Q: One glutamate on a helix of this target, a stress-response A/B barrel domain-containing protein from Roseivirga, draws contacts from both CDR1 and CDR3 of a nanobody binder.

The target sequence: MTGCQANVSDNAATVVSVSEEKRLENPFVHTAYFWFKESATTQQIEDFKESAKRLAEIETVKFFHAGEPAPTTREVIENTYDYAVVFHFKDLEAQEFYQKAPLHIQMIEDHSEIWERVMVTDISNN

The starting nanobody: EVQLQASGGGLVQPGGSLRLSCAASGIRLKKYDVSWYRQAPGKQREVVATIYKDGSTNYQDSVEGRFTISRDMAKNTVYLQMNSLKPEDTAVYFCNARFVKFPELDYWGQGTQVTVSS

Predicted structure:
Amino acid sequence: MTGCQANVSDNAATVVSVSEEKRLENPFVHTAYFWFKESATTQQIEDFKESAKRLAEIETVKFFHAGEPAPTTREVIENTYDYAVVFHFKDLEAQEFYQKAPLHIQMIEDHSEIWERVMVTDISNN
Amino acid sequence: EVQLQASGGGLVQPGGSLRLSCAASGIRLKKYDVSWYRQAPGKQREVVATIYKDGSTNYQDSVEGRFTISRDMAKNTVYLQMNSLKPEDTAVYFCNARFVKFPELDYWGQGTQVTVSS
């Protein structure tokens, strides 16, 4: 849409370096899918979502996206989960740092009681 | 970093008492099942006492009535009071914190030596 993003200069004094931090070329992609217990209240779910979004503050997280299943219907689509979070890391070591981060541990401690099921996929940064 | 720091071991005569402490940082022990294990030379590590998240406790038969597991949530610490100690209680004692639903949240302290002899 706008040309200003495409023409960000790589001058020595460049304040913004779009190409260096905009997208990892080969990220380690960590995705978690959550199914909530039937007993989970609306407030409990919202508190979990807020806590999960704060995980993006962990220093090794390079990209974060979270949301509910899209309204797609093909048979091969897994759309029975309630919420999903997607992270990009530089590599496995960065993901392991995230696993040990206080925010991550605290999120599990505070909110795992409402999770009926969790499924995780990891795509290598090869 | 999560750390469990076990302390309070030592040398004691039969019939004596010791109190072991397991202080945690990086996790809130009230959310975990916390156990004391012991390992004597040449034997497998065995659970001695557990305090569950809900506050209930369980003891190995050989220590029930002599040992008491307890916790201080303000200090984020679990204790093992060991009374009427016997030579067969001689072992390295370890504390463990385990989050039932997420087994990757399973942490061990370093051991503290308890020696019961005259």
């Amino acid at each position: 849409m706008t040309g200003c993003q495409a023409n960000v200069s790589d001058n020595a004094a460049t304040v913004v370096s779009v190409s260096e931090e905009k997208r990892l070329e080969n990220p380690f992609v960590h995705t978690a899918y959550f199914w909530f217990k039937e007993s989970a209240t609306t407030q409990q779910i919202e508190d979990f979502k807020e806590s999960a979004k704060r995980l993006a503050e962990i220093e090794t997280v390079k990209f974060f996206h979270a949301g509910e299943p899209a309204p797609t219907t093909r048979e091969v689509i897994e759309n029975t989960y309630d919420y999903a979070v997607v992270f990009h890391f530089k590599d496995l070591e960065a993901q392991e740092f995230y696993q040990k981060a206080p925010l991550h541990i605290q999120m599990i401690e505070d909110h795992s009681e409402i999770w009926e099921r969790v499924m995780v996929t990891d795509i290598s940064n090869n | 970093e999560v750390q469990l720091q076990a302390s309070g071991g030592g040398l004691v005569q039969p019939g004596g008492s010791l109190r072991l402490s397991c202080a945690a940082s990086g996790i809130r022990l009230k959310k975990y099942d916390v156990s004391w294990y012991r390992q004597a030379p040449g034997k497998q590590r065995e659970v001695v006492a557990t305090i569950y998240k809900d506050g209930s406790t369980n003891y190995q038969d050989s220590v029930e009535g002599r040992f008491t597991i307890s916790r201080d949530m303000a200090k984020n610490t679990v204790y093992l009071q060991m009374n009427s100690l016997k030579p067969e209680d001689t072992a390295v004692y370890f504390c463990n914190a385990r989050f039932v639903k997420f087994p990757e949240l399973d942490y061990w302290g370093q051991g503290t030596q308890v020696t019961v002899s005259s």

How should I read what follows?

A: Every structure and effect here is a prediction, with no binding measurements behind it. Numbering runs sequentially along each chain, not by an antibody scheme. Each step is compared with the parent sequence, the best design up to that point.

Q: That glutamate is the target's Glu109, and the binder's Tyr32 in CDR1 packs against it and hydrogen-bonds to it. Imagine Tyr32Ala. How would affinity compare?

A: Predicted affinity is lower, and no reliable binding pose emerges. Alanine has neither the ring nor the hydroxyl, so it probably leaves Glu109 less well held.

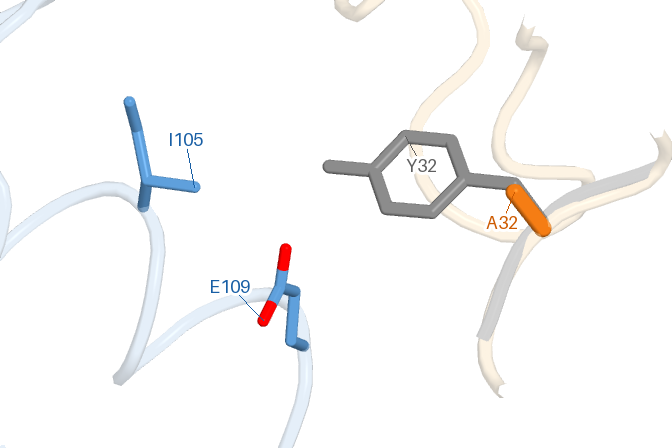
Tyr32Ala, overlaid on the parent's pose near Ile105 and Glu109, with the old side chain gray, the new one orange and target residues blue. Only one of the repeated predictions is pictured each time, with dashes for its possible hydrogen bonds; the description keeps to bonds found in a majority of the models.

Q: The binder's Ile27, also in CDR1, only grazes the target's Ile105 and Glu109. Your verdict on Ile27His?

A: Looser, by prediction, with the placement uncertain. Such light contacts explain little, though a polar ring may suit the neighboring isoleucine poorly or disturb the loop.

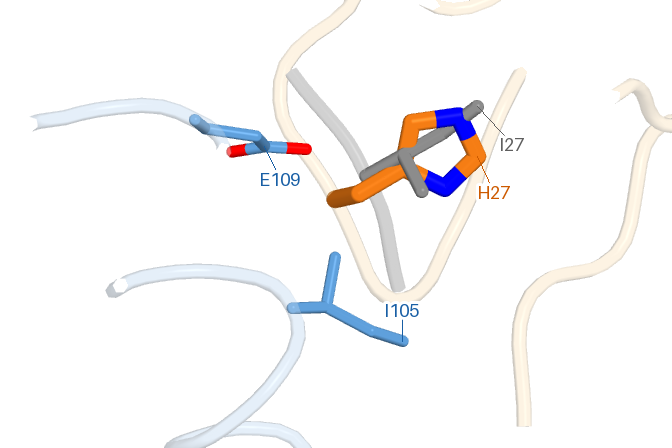
Ile27His, overlaid on the parent's pose beside the target's Ile105 and Glu109.

Q: In CDR3, the binder's Phe99 rests on the target's Ile108, Glu109 and Ser112. Would Phe99His make a stronger or weaker binder?

A: Weaker, the predictions say, again without a dependable pose. Histidine keeps a ring, but a smaller, more polar one that presumably covers Ile108 less well.

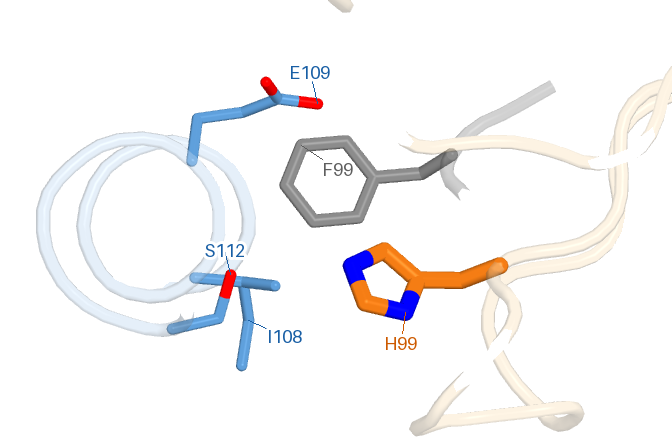
Phe99His with the target's Ile108, Glu109 and Ser112.

Q: The binder's Tyr107 in CDR3 just brushes the target's Ile105. Does Tyr107Phe cost any binding?

A: No, it brings a large predicted gain and enters the parent sequence. Phenylalanine still only brushes Ile105. Elsewhere, the binder's Lys53 forms a salt bridge with the target's Glu113, and the binder's Phe102 reaches the target's Val118. Removing the hydroxyl may let the nanobody settle differently, but the local contact does not explain the gain.

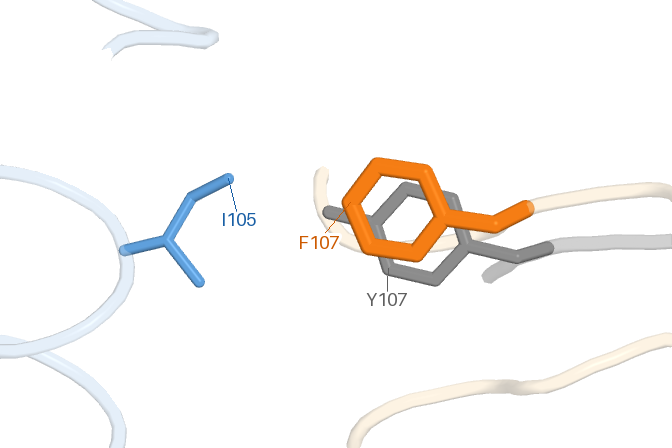
Tyr107Phe beside the target's Ile105.

Q: The binder's Arg28 in CDR1 forms salt bridges with the target's Glu109 and Asp110. It also packs on Glu109 and hydrogen-bonds to it through its own backbone. What affinity would you expect with Arg28Pro?

A: Far lower predicted affinity, and no trustworthy pose. Proline removes both the positive charge and the backbone NH, so it probably forfeits the hydrogen bond along with the salt bridges.

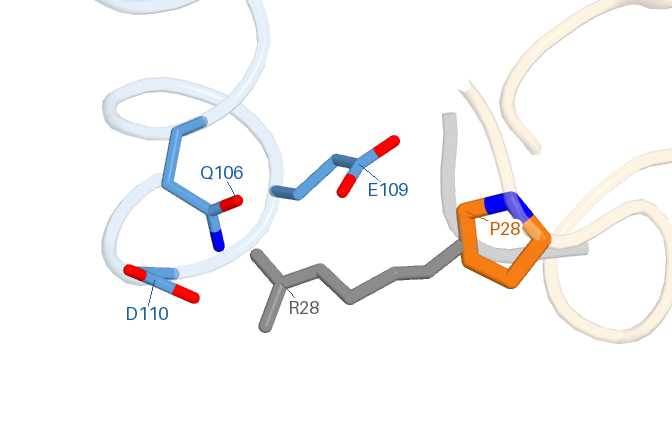
Arg28Pro with the target's Gln106, Glu109 and Asp110.

Q: And Arg28Phe, replacing that same salt-bridging arginine: tighter, looser or the same?

A: Looser, as modelled. The backbone hydrogen bond to Glu109 survives, but the packing and salt bridges go, as does the bridge from the binder's Lys53 to the target's Glu113. Bulk seems no substitute for charge on this acidic patch.

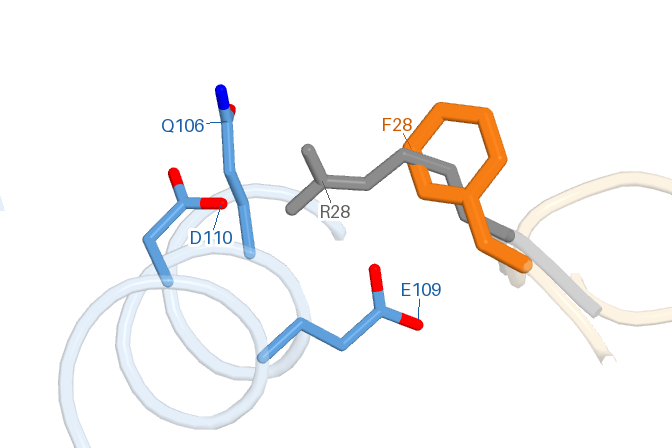
Arg28Phe with the target's Gln106, Glu109 and Asp110.

Q: The binder's Pro103 in CDR3 has no lasting contact with the target. Is Pro103Phe stronger or weaker?

A: It is predicted to be stronger, and joins Tyr107Phe in the parent sequence. The new ring packs against the target's Phe34, Ile108, Trp115 and Val118, likely burying a hydrophobic patch that proline left unused. Its neighbors adjust: the binder's Phe102 leaves Ile108 and gains the target's Glu116 and Arg117, while the binder's Phe99 comes off Glu109.

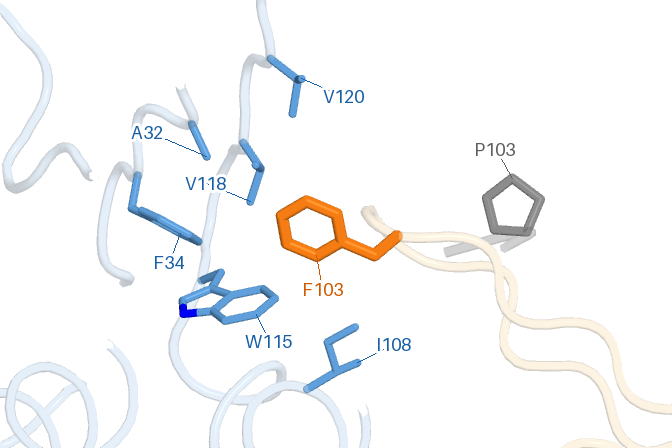
Pro103Phe, with the old binder laid onto the new pose, among the target's Phe34, Ile108, Trp115 and Val118.

Q: The binder's Tyr32 still packs on and hydrogen-bonds to the target's Glu109. Does Tyr32Gly cost anything?

A: Yes, the predicted loss is large, and the pose becomes uncertain. Like alanine, glycine cannot supply the tyrosine's contacts, and its flexibility may also loosen CDR1.

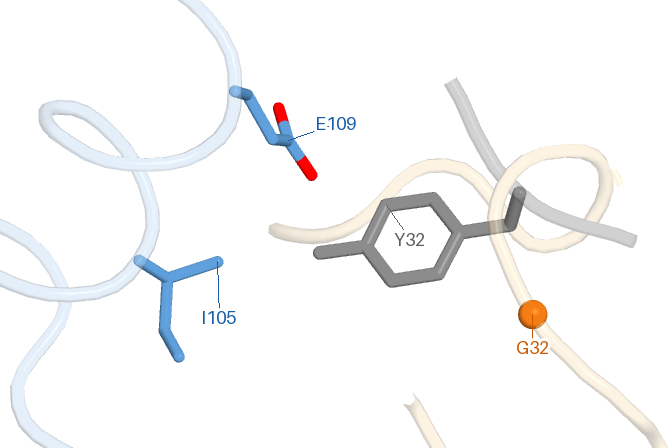
Tyr32Gly near the target's Ile105 and Glu109.

Q: Suppose the only mutation is Arg28Leu, at the binder arginine that pairs with the target's Glu109 and Asp110. How does affinity compare?

A: Computed affinity is lower. Only the backbone hydrogen bond to Glu109 remains. Leucine resembles arginine's hydrocarbon stem, but apparently cannot reproduce its packing, and it offers the acids no charge.

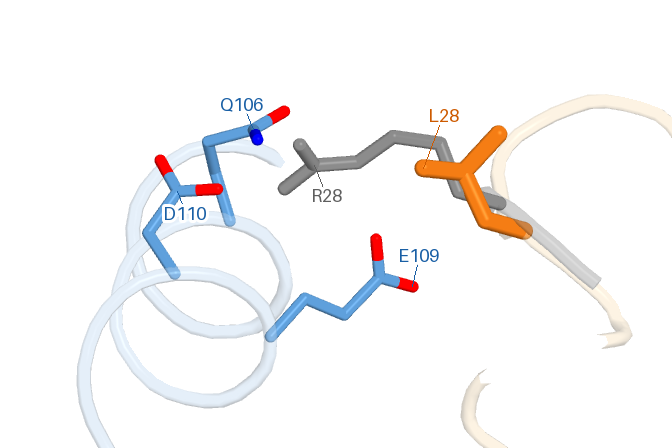
Arg28Leu with the target's Gln106, Glu109 and Asp110.

Q: Your verdict on Arg28Ser, putting a small polar residue in place of those salt bridges?

A: Looser in the predictions. Serine also keeps just the backbone hydrogen bond. Aromatic, aliphatic and polar replacements all fall short, which points to arginine's charge and reach. Proline, which cannot donate that backbone bond, suffers a larger drop.

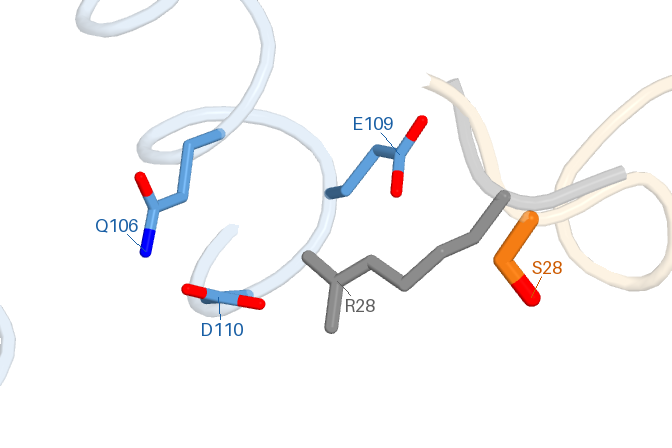
Arg28Ser with the target's Gln106, Glu109 and Asp110.

Q: The binder's Phe102 in CDR3 lies across the target's Trp115, Glu116, Arg117 and Val118. Would you call Phe102Tyr stronger or weaker?

A: Weaker, as computed. Tyrosine keeps the packing on Trp115, Arg117 and Val118, but trades that on Glu116 for a hydrogen bond to its backbone. The bond may not repay the cost of stripping water from the hydroxyl.

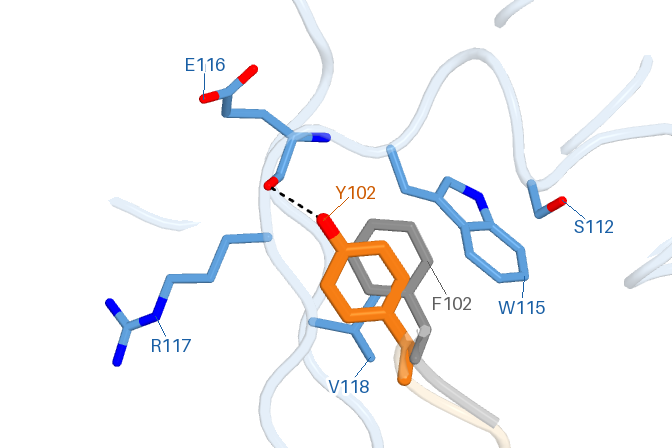
Phe102Tyr with the target's Trp115, Glu116, Arg117 and Val118.

Q: The binder's Gly26 in CDR1 makes only glancing contact with the target's Ile105. Is there a price for Gly26Trp?

A: Yes, binding is predicted to drop, even though tryptophan packs on the target's Pro102. The contacts do not explain this, but the loop may need a backbone shape that glycine adopts more easily.

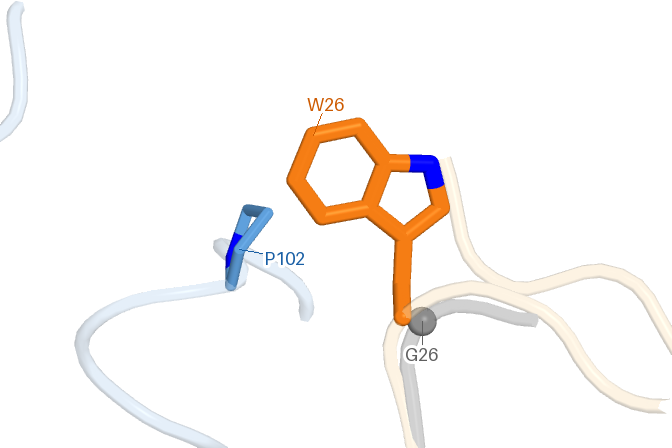
Gly26Trp beside the target's Pro102.

Q: The binder's Leu105 in CDR3 sits against the target's Ile108. Picture Leu105Val. Where does affinity end up?

A: Lower, by prediction. Valine loses Ile108 and merely skims the target's Gln99. It is still hydrophobic, but probably too short to span the gap.

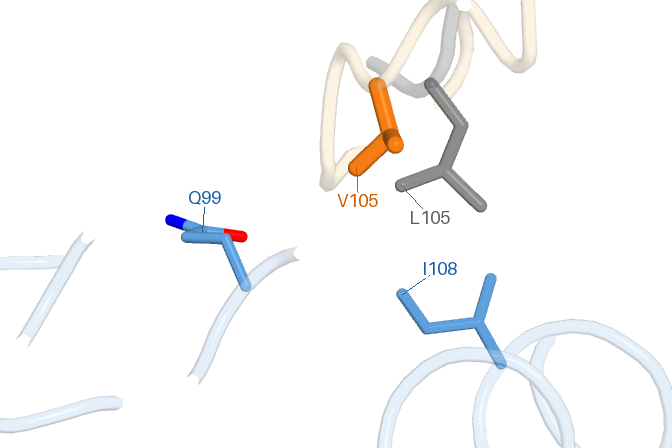
Leu105Val with the target's Gln99 and Ile108.

Q: Back to the binder's Phe102, which covers the target from Trp115 to Val118. Is Phe102Gly tighter, looser or the same?

A: Much looser, as modelled. Glycine holds no stable contact, and new packing between the binder's Ile27 and the target's Ile105 does not compensate. Together with the tyrosine result, this suggests that the surface favors a nonpolar ring.

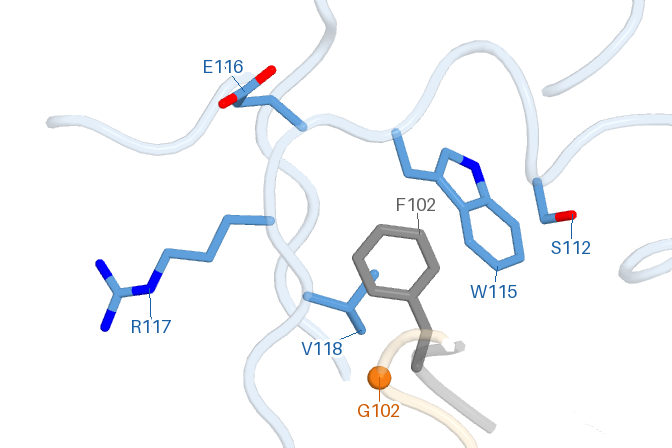
Phe102Gly with the target's Trp115, Glu116, Arg117 and Val118.

Q: The binder's Lys31 in CDR1 packs on the target's Glu109 and hydrogen-bonds to its backbone. Does Lys31Phe give a stronger or weaker binder?

A: Stronger in the predictions, so the parent sequence takes on this mutation too. Phenylalanine keeps the packing and gives up the hydrogen bond. Unlike Arg28, the lysine had no salt bridge to lose, and a rigid ring may cover Glu109 at less cost than a flexible, charged chain.

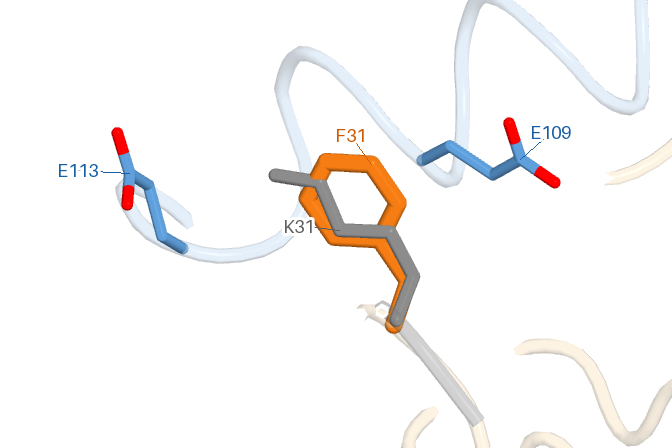
Lys31Phe with the target's Glu109 and Glu113.

Q: The binder's Phe107 lightly touches the target's Lys100 and Ile105. Does Phe107Gly cost us anything?

A: Yes, a great deal of predicted binding. Glycine makes no persistent contact, and the binder's Phe103 slips off the target's Phe34, Trp115 and Val118 while picking up the target's His104. The ring at 107 probably supports the shape of CDR3, which would fit the large effect of Tyr107Phe.

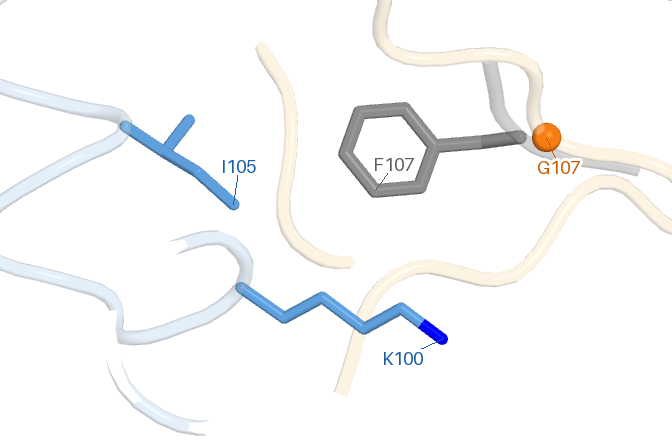
Phe107Gly near the target's Lys100 and Ile105.

Q: Which design comes out best overall?

A: The one carrying Lys31Phe, Pro103Phe and Tyr107Phe. It is predicted to bind far better than the starting nanobody, with a confidently modelled interface.

Its sequence: EVQLQASGGGLVQPGGSLRLSCAASGIRLKFYDVSWYRQAPGKQREVVATIYKDGSTNYQDSVEGRFTISRDMAKNTVYLQMNSLKPEDTAVYFCNARFVKFFELDFWGQGTQVTVSS

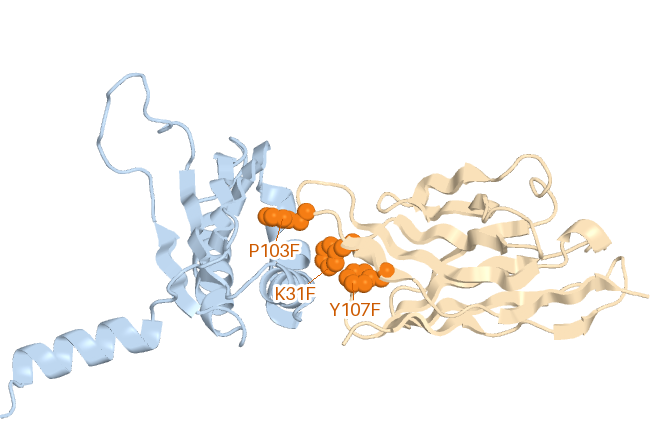
The final complex, with the target pale blue, the binder pale orange and the side chains that differ from the start as orange spheres.

Q: So what does this target want from a binder?

A: The predictions favor a grip on two neighboring surfaces. At the target's acidic Glu109 and Asp110, they favor a CDR1 with arginine at 28 for salt bridges and a backbone hydrogen bond, tyrosine at 32 for packing and hydrogen bonding, and phenylalanine at 31 for cover. Isoleucine at 27 lies against the target's Ile105, and glycine is preferred to tryptophan at 26.

On the hydrophobic surface formed by the target's Phe34, Ile108, Trp115 and Val118, they favor a nonpolar CDR3: phenylalanines at 99, 102 and 103, leucine at 105, and a phenylalanine at 107 that seems to support the loop.

They disfavor losing the charge at binder position 28, especially to proline, shrinking the side chains at 32, 102, 105 or 107, and placing histidine at 27 or 99 or tyrosine at 102 or 107.